The target is a DUF3077 domain-containing protein from Pseudomonadota, and the sequence used here may be a single domain of it. Its site is a largely helical surface, where nonpolar side chains lie among polar ones, bordered by a loop and a short strand.

Target sequence: MQPAMHCAALLNSHKAGCVMAKTQSTVIAPSPADHASDIAELIFQTALVNHALETTRNLSRIYADLAHEVPDDSSAVTLDAKALRGMMTFFTAQLDEALESLDVVIALLSQLEKPAA

The starting binder is a 63-residue minibinder with two helices joined by a loop and a strand: MEEARELAKALRKLLRFPEAIPKNKVDKEAAKKLEKGVDELIEKQKEVEKMIEELFDDDDDDD

Folding the sequences together gives this model.
Amino acid sequence: MQPAMHCAALLNSHKAGCVMAKTQSTVIAPSPADHASDIAELIFQTALVNHALETTRNLSRIYADLAHEVPDDSSAVTLDAKALRGMMTFFTAQLDEALESLDVVIALLSQLEKPAA
Amino acid sequence: MEEARELAKALRKLLRFPEAIPKNKVDKEAAKKLEKGVDELIEKQKEVEKMIEELFDDDDDDD
Repeated sequence: MQPAMHCAALLNSHKAGCVMAKTQSTVIAPSPADHASDIAELIFQTALVNHALETTRNLSRIYADLAHEVPDDSSAVTLDAKALRGMMTFFTAQLDEALESLDVVIALLSQLEKPAA
Repeated sequence: MEEARELAKALRKLLRFPEAIPKNKVDKEAAKKLEKGVDELIEKQKEVEKMIEELFDDDDDDD
């Protein structure tokens, strides 16, 4: 679980030399023969979406487990406000990352489906 | 590609639903709804992955 979050942080830290910085490198004018490069970018960005969604699912499962572990007849349990706020911020960050990567995927798919003419 | 756009829509809906996540309390019903929404996202993502893999099969057909 933790390695998946580390991957997203690497992308955000601009250390992803094979992602954002590499996209600049491959800017060698995407010639028609560079179709494989676009496909590789699709795979990479899709993996980032999958990673962020998996992390979000793990977080949602932990949240549900907390709710289930409060067996009291109270329908809710009070948590430390700081901890809960941090978890919600992390939820939002993961969804934002997924959406950003997905926007790239959609853009690449649109380019690949458009006629080269 | 429709799958990718539907996934983006579902992501935006979940982002715009912060009230479903209690501020300082864990609510059992909200937790269930959140889990279901995330499960839907993952299902749509699997379809997107499959669509992209099929693009490879078509491209692998040797141009």

Every structure and binding outcome here comes from computation, and none has been measured. Each mutant is built on, and compared with, the reference, the best design so far. Substituted residues belong to the binder, and their contact partners to the target.

## Mutant 1

Isoleucine 52 to valine shortens a second-helix side chain resting on Leu42 and Thr46. The binder is predicted to grip about as tightly as the reference. Val52 keeps Leu42 and trades Thr46 for Ile43, so the missing carbon appears dispensable. The starting design remains the reference.

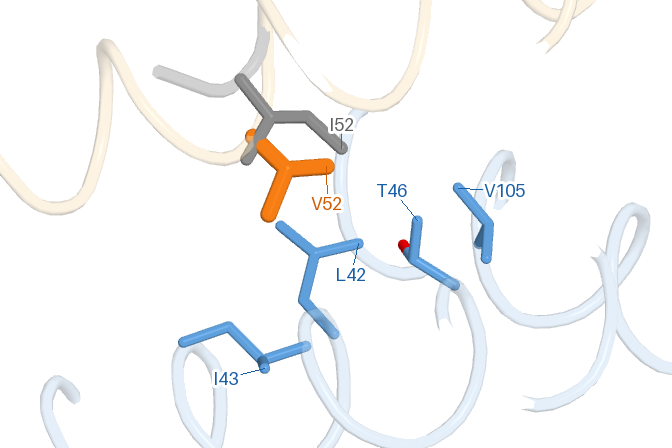
Isoleucine 52 to valine near target Leu42, Ile43 and Thr46, with the old side chain gray, the new one orange and target residues blue. Here and below, any dashes link polar atoms that lie close in one sampled model; the description keeps to bonds found in a majority of the models.

## Mutant 2

Valine 26 to alanine alters a strand residue nestled among Tyr63, Leu66, Ala67 and Leu79. It comes with glutamate 35 to arginine, against Ser60, and phenylalanine 56 to leucine, against Ile39 and Ile43. Together they greatly weaken predicted affinity. No reliable binding arrangement emerges; shrinking two nonpolar side chains may contribute.

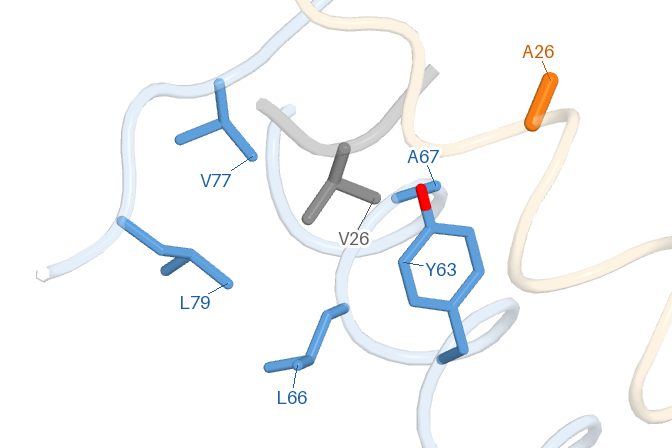
Valine 26 to alanine, overlaid on the earlier pose beside target Tyr63, Leu66, Ala67 and Leu79.

## Mutant 3

Proline 18 to valine replaces a first-helix residue that only grazes Met88. This is likely beneficial for modelled binding. Val18 reaches Phe91 and Leu95, while the binder's Glu19 and Lys23 gain contacts. Better nonpolar packing probably helps, as may a restored backbone NH in the helix. This becomes the reference.

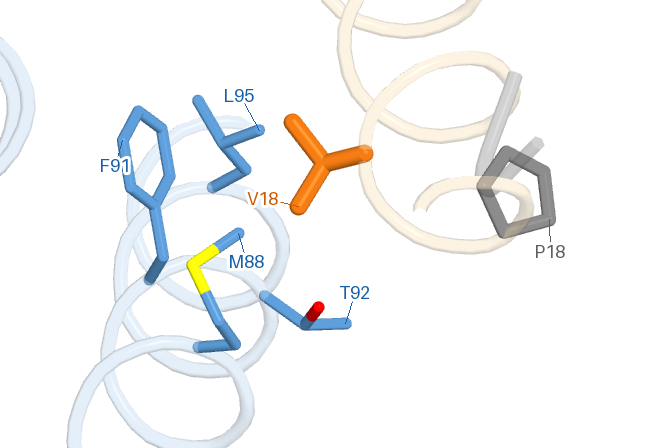
Proline 18 to valine near target Met88, Phe91 and Leu95.

## Mutant 4

Methionine 1 to serine changes the terminal residue, which lies against Leu109, Ser110 and Glu113. Predicted binding moves upward. Ser1 merely brushes Leu109 and Glu113, so the contacts do not explain the gain. The substitution is carried forward.

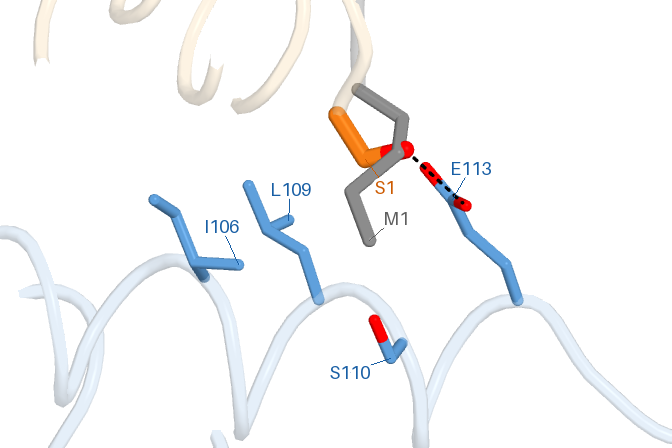
Methionine 1 to serine near target Leu109, Ser110 and Glu113.

## Mutant 5

Leucine 7 to isoleucine, glutamate 19 to alanine and lysine 23 to methionine alter residues that respectively meet Leu102, skim Thr92, and lie along Arg85 and Met88. Computed affinity decreases. Ile7 and Met23 keep their partners, while Ala19 has no lasting contact. So small a difference identifies no cause.

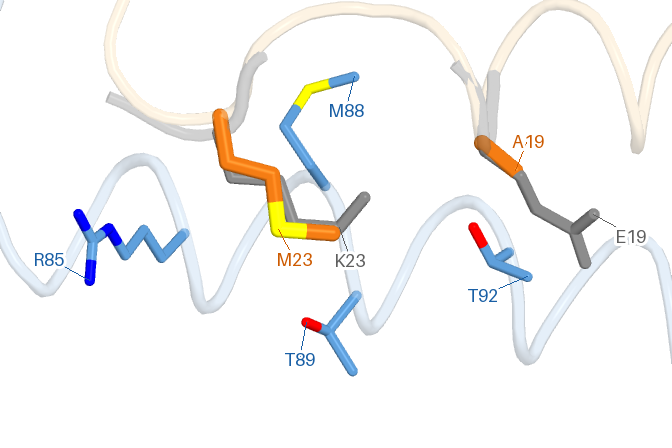
Lysine 23 to methionine and glutamate 19 to alanine near target Arg85, Met88 and Thr92.

## Mutant 6

Glutamate 19 to lysine reverses the charge of a residue in light contact with Thr92. Predicted binding is preserved. Lys19 sits more firmly on Thr92, but the sign of the charge seems to matter little. The reference stands.

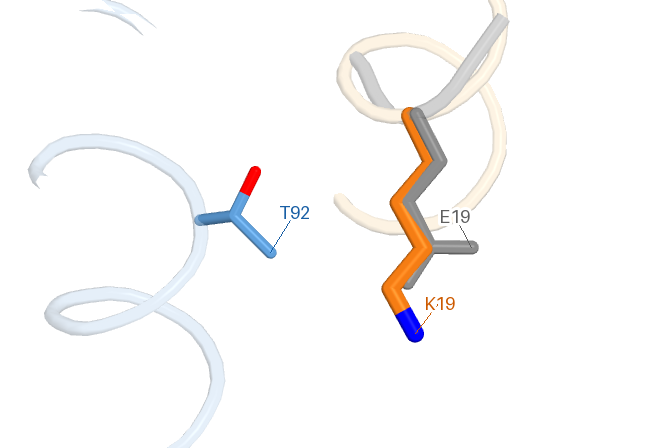
Glutamate 19 to lysine beside target Thr92.

## Mutant 7

Aspartate 27 to arginine changes a residue whose backbone hydrogen-bonds to Tyr63. Leucine 41 to asparagine and phenylalanine 56 to serine accompany it, at contacts with Leu53 and Ile39. The binder is expected to grip far more loosely than the reference. Its placement becomes uncertain, perhaps because two polar side chains now face nonpolar partners.

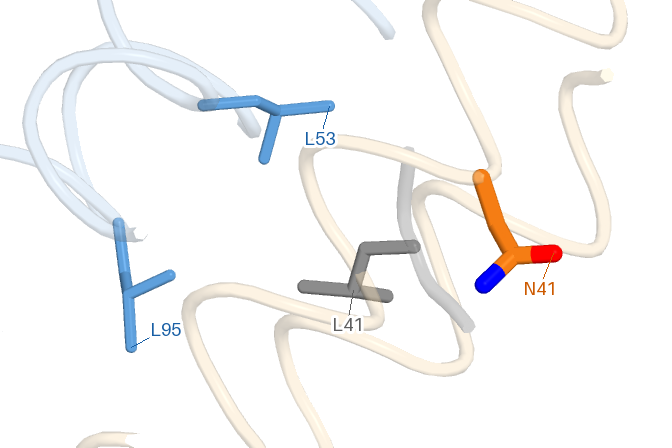
Leucine 41 to asparagine, overlaid on the earlier pose near target Leu53 and Leu95.

## Mutant 8

Valine 26 to tryptophan, aspartate 27 to tryptophan and leucine 34 to tryptophan enlarge three residues that all contact Tyr63. Val26 also pairs its backbone with Val77, and Leu34 touches Phe91. The set sharply weakens predicted affinity. No dependable complex results, plausibly because three bulky rings crowd one region.

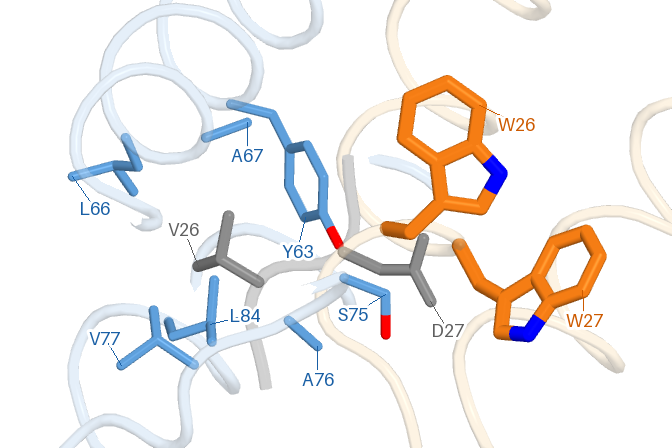
Valine 26 to tryptophan and aspartate 27 to tryptophan, overlaid on the earlier pose near target Tyr63, Leu66 and Val77.

## Mutant 9

Leucine 55 to glutamine puts an amide where the binder grazes Leu109 and Glu113. It is likely neutral for modelled binding. Gln55 only brushes Glu113, suggesting that little packing is at stake. The reference is retained.

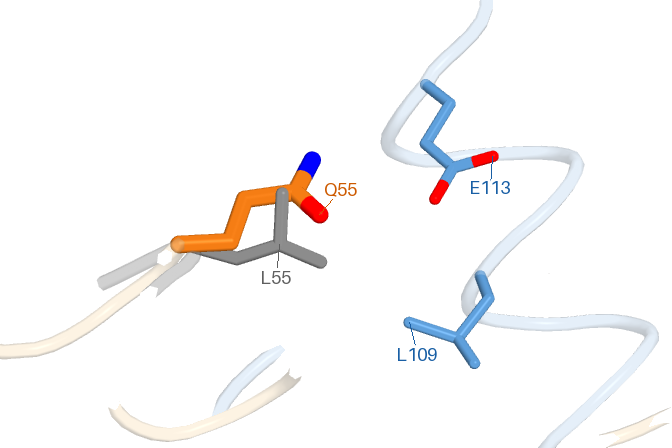
Leucine 55 to glutamine near target Leu109 and Glu113.

## Mutant 10

Valine 18 to tryptophan, lysine 23 to valine and valine 38 to serine change residues that lie, in turn, on Phe91 and Leu95, Arg85 and Met88, and Thr56 and Arg57. Predicted binding moves downward. Trp18 exchanges Leu95 for Met88, Val23 loses Met88, and Ser38 gives up Thr56 while hydrogen-bonding to Ser60. Lost packing may outweigh the new contacts.

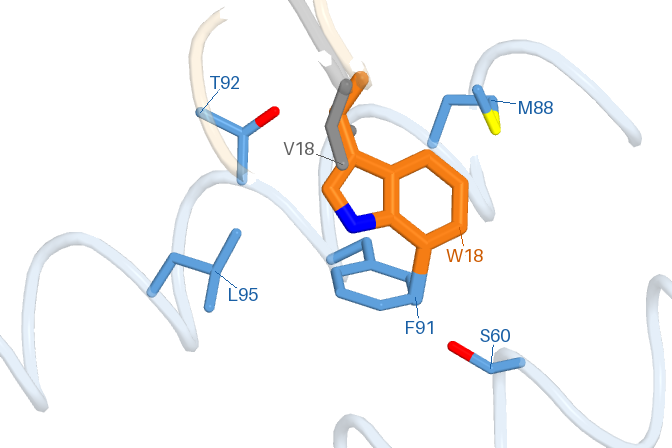
Valine 18 to tryptophan near target Met88, Phe91 and Leu95.

## Mutant 11

Arginine 12 to lysine changes a residue that touches Leu99 and forms a salt bridge with Asp103. Asparagine 24 to aspartate affects a backbone partner of Leu79, and glutamate 35 to tyrosine a neighbor of Ser60 and Ala64. Affinity is expected to decrease. Lys12 loses the salt bridge, Asp24 loses the backbone hydrogen bond, and Tyr35 trades Ala64 for Arg61. Either broken polar link could contribute.

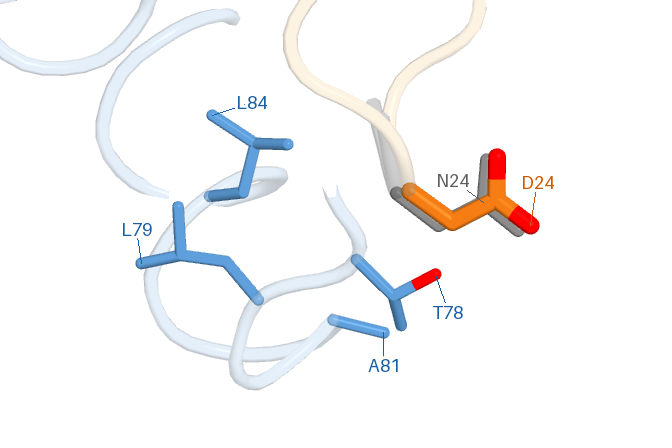
Asparagine 24 to aspartate near target Thr78, Leu79 and Ala81.

## Mutant 12

Glutamine 45 to lysine replaces a residue that hydrogen-bonds to Asn50 and the Thr46 backbone and lies against Val49 and Leu53. Computed binding is preserved. Lys45 keeps Asn50 and Leu53, which apparently suffices. The reference is unchanged.

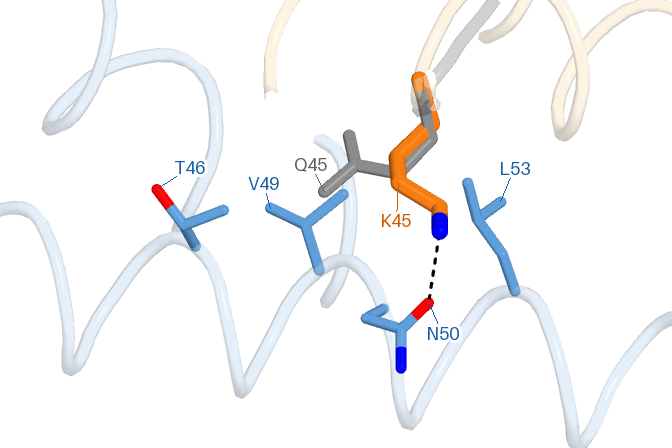
Glutamine 45 to lysine near target Thr46, Val49, Asn50 and Leu53.

## Mutant 13

Leucine 7 to histidine, against Leu102, joins isoleucine 52 to valine, against Leu42 and Thr46. Lysine 25 to glutamate alters a residue skimming Tyr63, Val77, Thr78 and Leu84. The binder is predicted to grip more tightly than the reference. His7 keeps Leu102, Val52 keeps Leu42, and Glu25 remains a light contact, so the gain has no clear structural explanation. Val52 alone was neutral earlier, which hints at the other two. All three are carried forward.

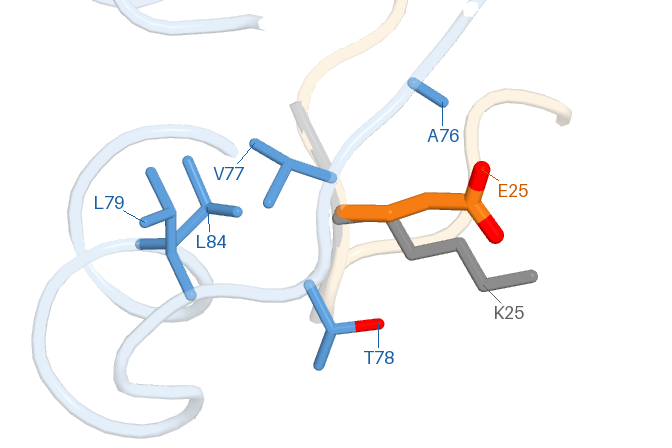
Lysine 25 to glutamate near target Val77, Thr78 and Leu84.

## Mutant 14

Isoleucine 21 to leucine, aspartate 27 to threonine and leucine 34 to valine alter contacts with Met88, with Tyr63 and Ala76, and with Tyr63 and Phe91, respectively. They greatly weaken predicted affinity. Leu21 only grazes Met88, Thr27 and Val34 both leave Tyr63, and the binder's Val26 loses Leu79. The strand region appears to slip from its seat.

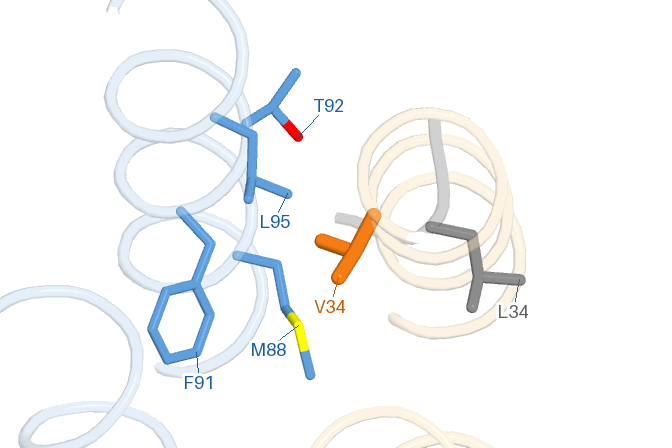
Leucine 34 to valine near target Met88 and Phe91, with the old binder overlaid on the new pose.

## Mutant 15

Glutamate 19 to lysine, leucine 34 to asparagine and leucine 55 to valine change residues resting, in turn, on Thr92, on Tyr63 and Phe91, and on Leu112. The combination is likely beneficial for modelled binding. Lys19 and Val55 keep their partners, Asn34 retains only Phe91, and the binder's Val18 gains Thr92. These shifts scarcely explain the gain, and Lys19 alone was neutral earlier. This becomes the reference.

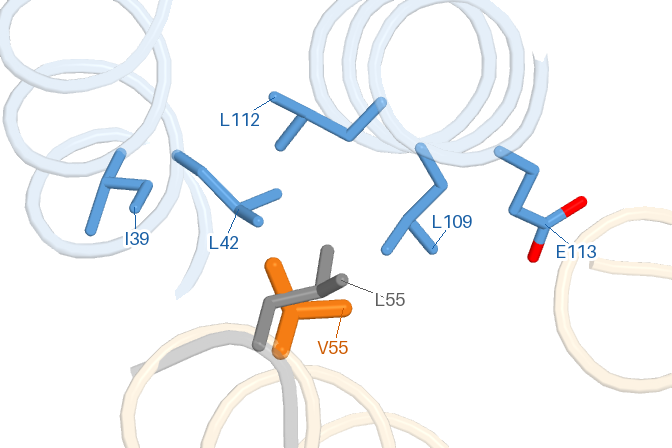
Leucine 55 to valine near target Leu109, Leu112 and Glu113.

## Mutant 16

Serine 1 to threonine, near Ser110 and Glu113, accompanies glutamate 25 to tyrosine, whose backbone now hydrogen-bonds to Tyr63, and glutamine 45 to lysine, at the Thr46 and Asn50 hydrogen bonds. Predicted binding moves steeply downward. The binder finds no trustworthy position. Since Lys45 alone was tolerated earlier, suspicion falls on the other two.

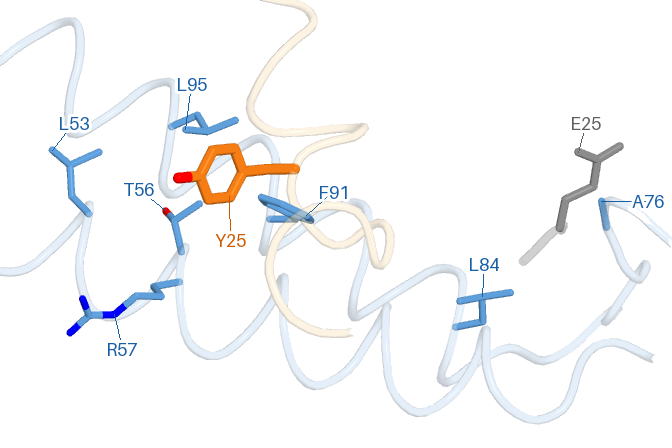
Glutamate 25 to tyrosine, overlaid on the earlier pose with target Ala76, Leu84 and Phe91.

## Mutant 17

Glutamate 25 to methionine revisits that backbone partner of Tyr63. With it come valine 38 to glutamine, against Thr56, Arg57 and Phe91, and glutamate 49 to serine, at a hydrogen bond to Asn50. Computed affinity decreases sharply. The complex is poorly defined; polarity at position 38 or its loss at 25 could be involved.

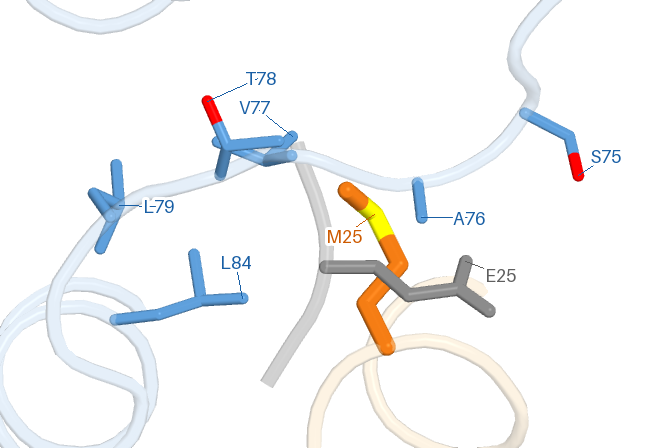
Glutamate 25 to methionine near target Ala76, Val77 and Thr78.

## Mutant 18

Leucine 15 to phenylalanine enlarges a first-helix residue seated on Thr92 and Leu95. Predicted binding is severely impaired. This substitution alone leaves no credible docked arrangement, suggesting that the space suits a branched chain better than a rigid ring.

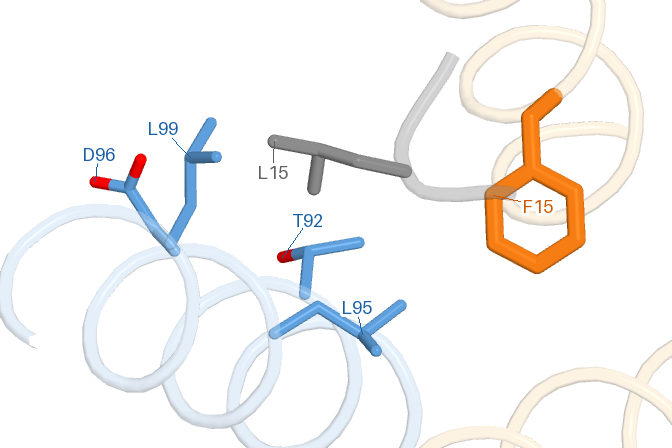
Leucine 15 to phenylalanine, overlaid on the earlier pose near target Thr92, Leu95 and Leu99.

## Mutant 19

Alanine 4 to tyrosine, leucine 15 to alanine and glutamate 35 to aspartate change contacts with Ile106, with Thr92 and Leu95, and with Ser60 and Ala64. The binder is expected to grip far more loosely than the reference. Tyr4 adds Leu109 and Asp35 hydrogen-bonds to Ser60, but Ala15 loses Thr92, and the binder's Leu11, Val18 and Val38 each shed a partner. Looser central packing is a plausible cause.

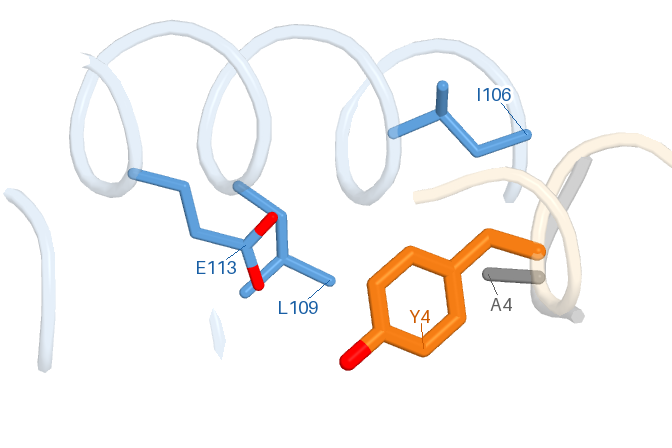
Alanine 4 to tyrosine near target Ile106, Leu109 and Glu113.

## What the predictions favor

The best design is mutant 15, with far stronger predicted binding than the start and a confidently modelled interface. It carries Ser1, His7, Val18, Lys19, Glu25, Asn34, Val52 and Val55.

Final sequence: SEEAREHAKALRKLLRFVKAIPKNEVDKEAAKKNEKGVDELIEKQKEVEKMVEEVFDDDDDDD

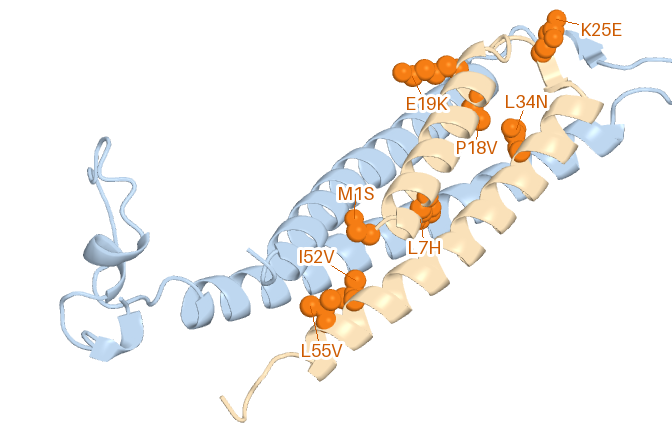
The final complex, with the target pale blue, the binder pale orange and side chains that differ from the start as orange spheres.

The predictions favor medium-sized aliphatic side chains along the binder's first helix, where Leu11, Leu14, Leu15 and Val18 converge on target Leu95. Single substitutions give the clearest evidence: valine over proline at 18, leucine over phenylalanine at 15, and serine over methionine at 1.

In the strand region, the favored design seats Val26 among target Tyr63, Leu66, Ala67 and Leu79, with backbone hydrogen bonds from binder positions 24 to 27. Along the second helix, it keeps nonpolar Val38, Leu41 and Phe56 against target Phe91, Leu53 and Ile39, respectively. It also retains Glu35 and the salt bridge from Arg12 to target Asp103. Support for these choices comes only from combined substitutions.

Binder positions 19, 45, 52 and 55 tolerate some variation, and polar residues can serve at 7 and 34. The predictions argue against aromatic bulk at 15 and, more tentatively, against bulk in the strand, replacing Asp27, or making the second helix's nonpolar contacts at 38, 41 and 56 polar.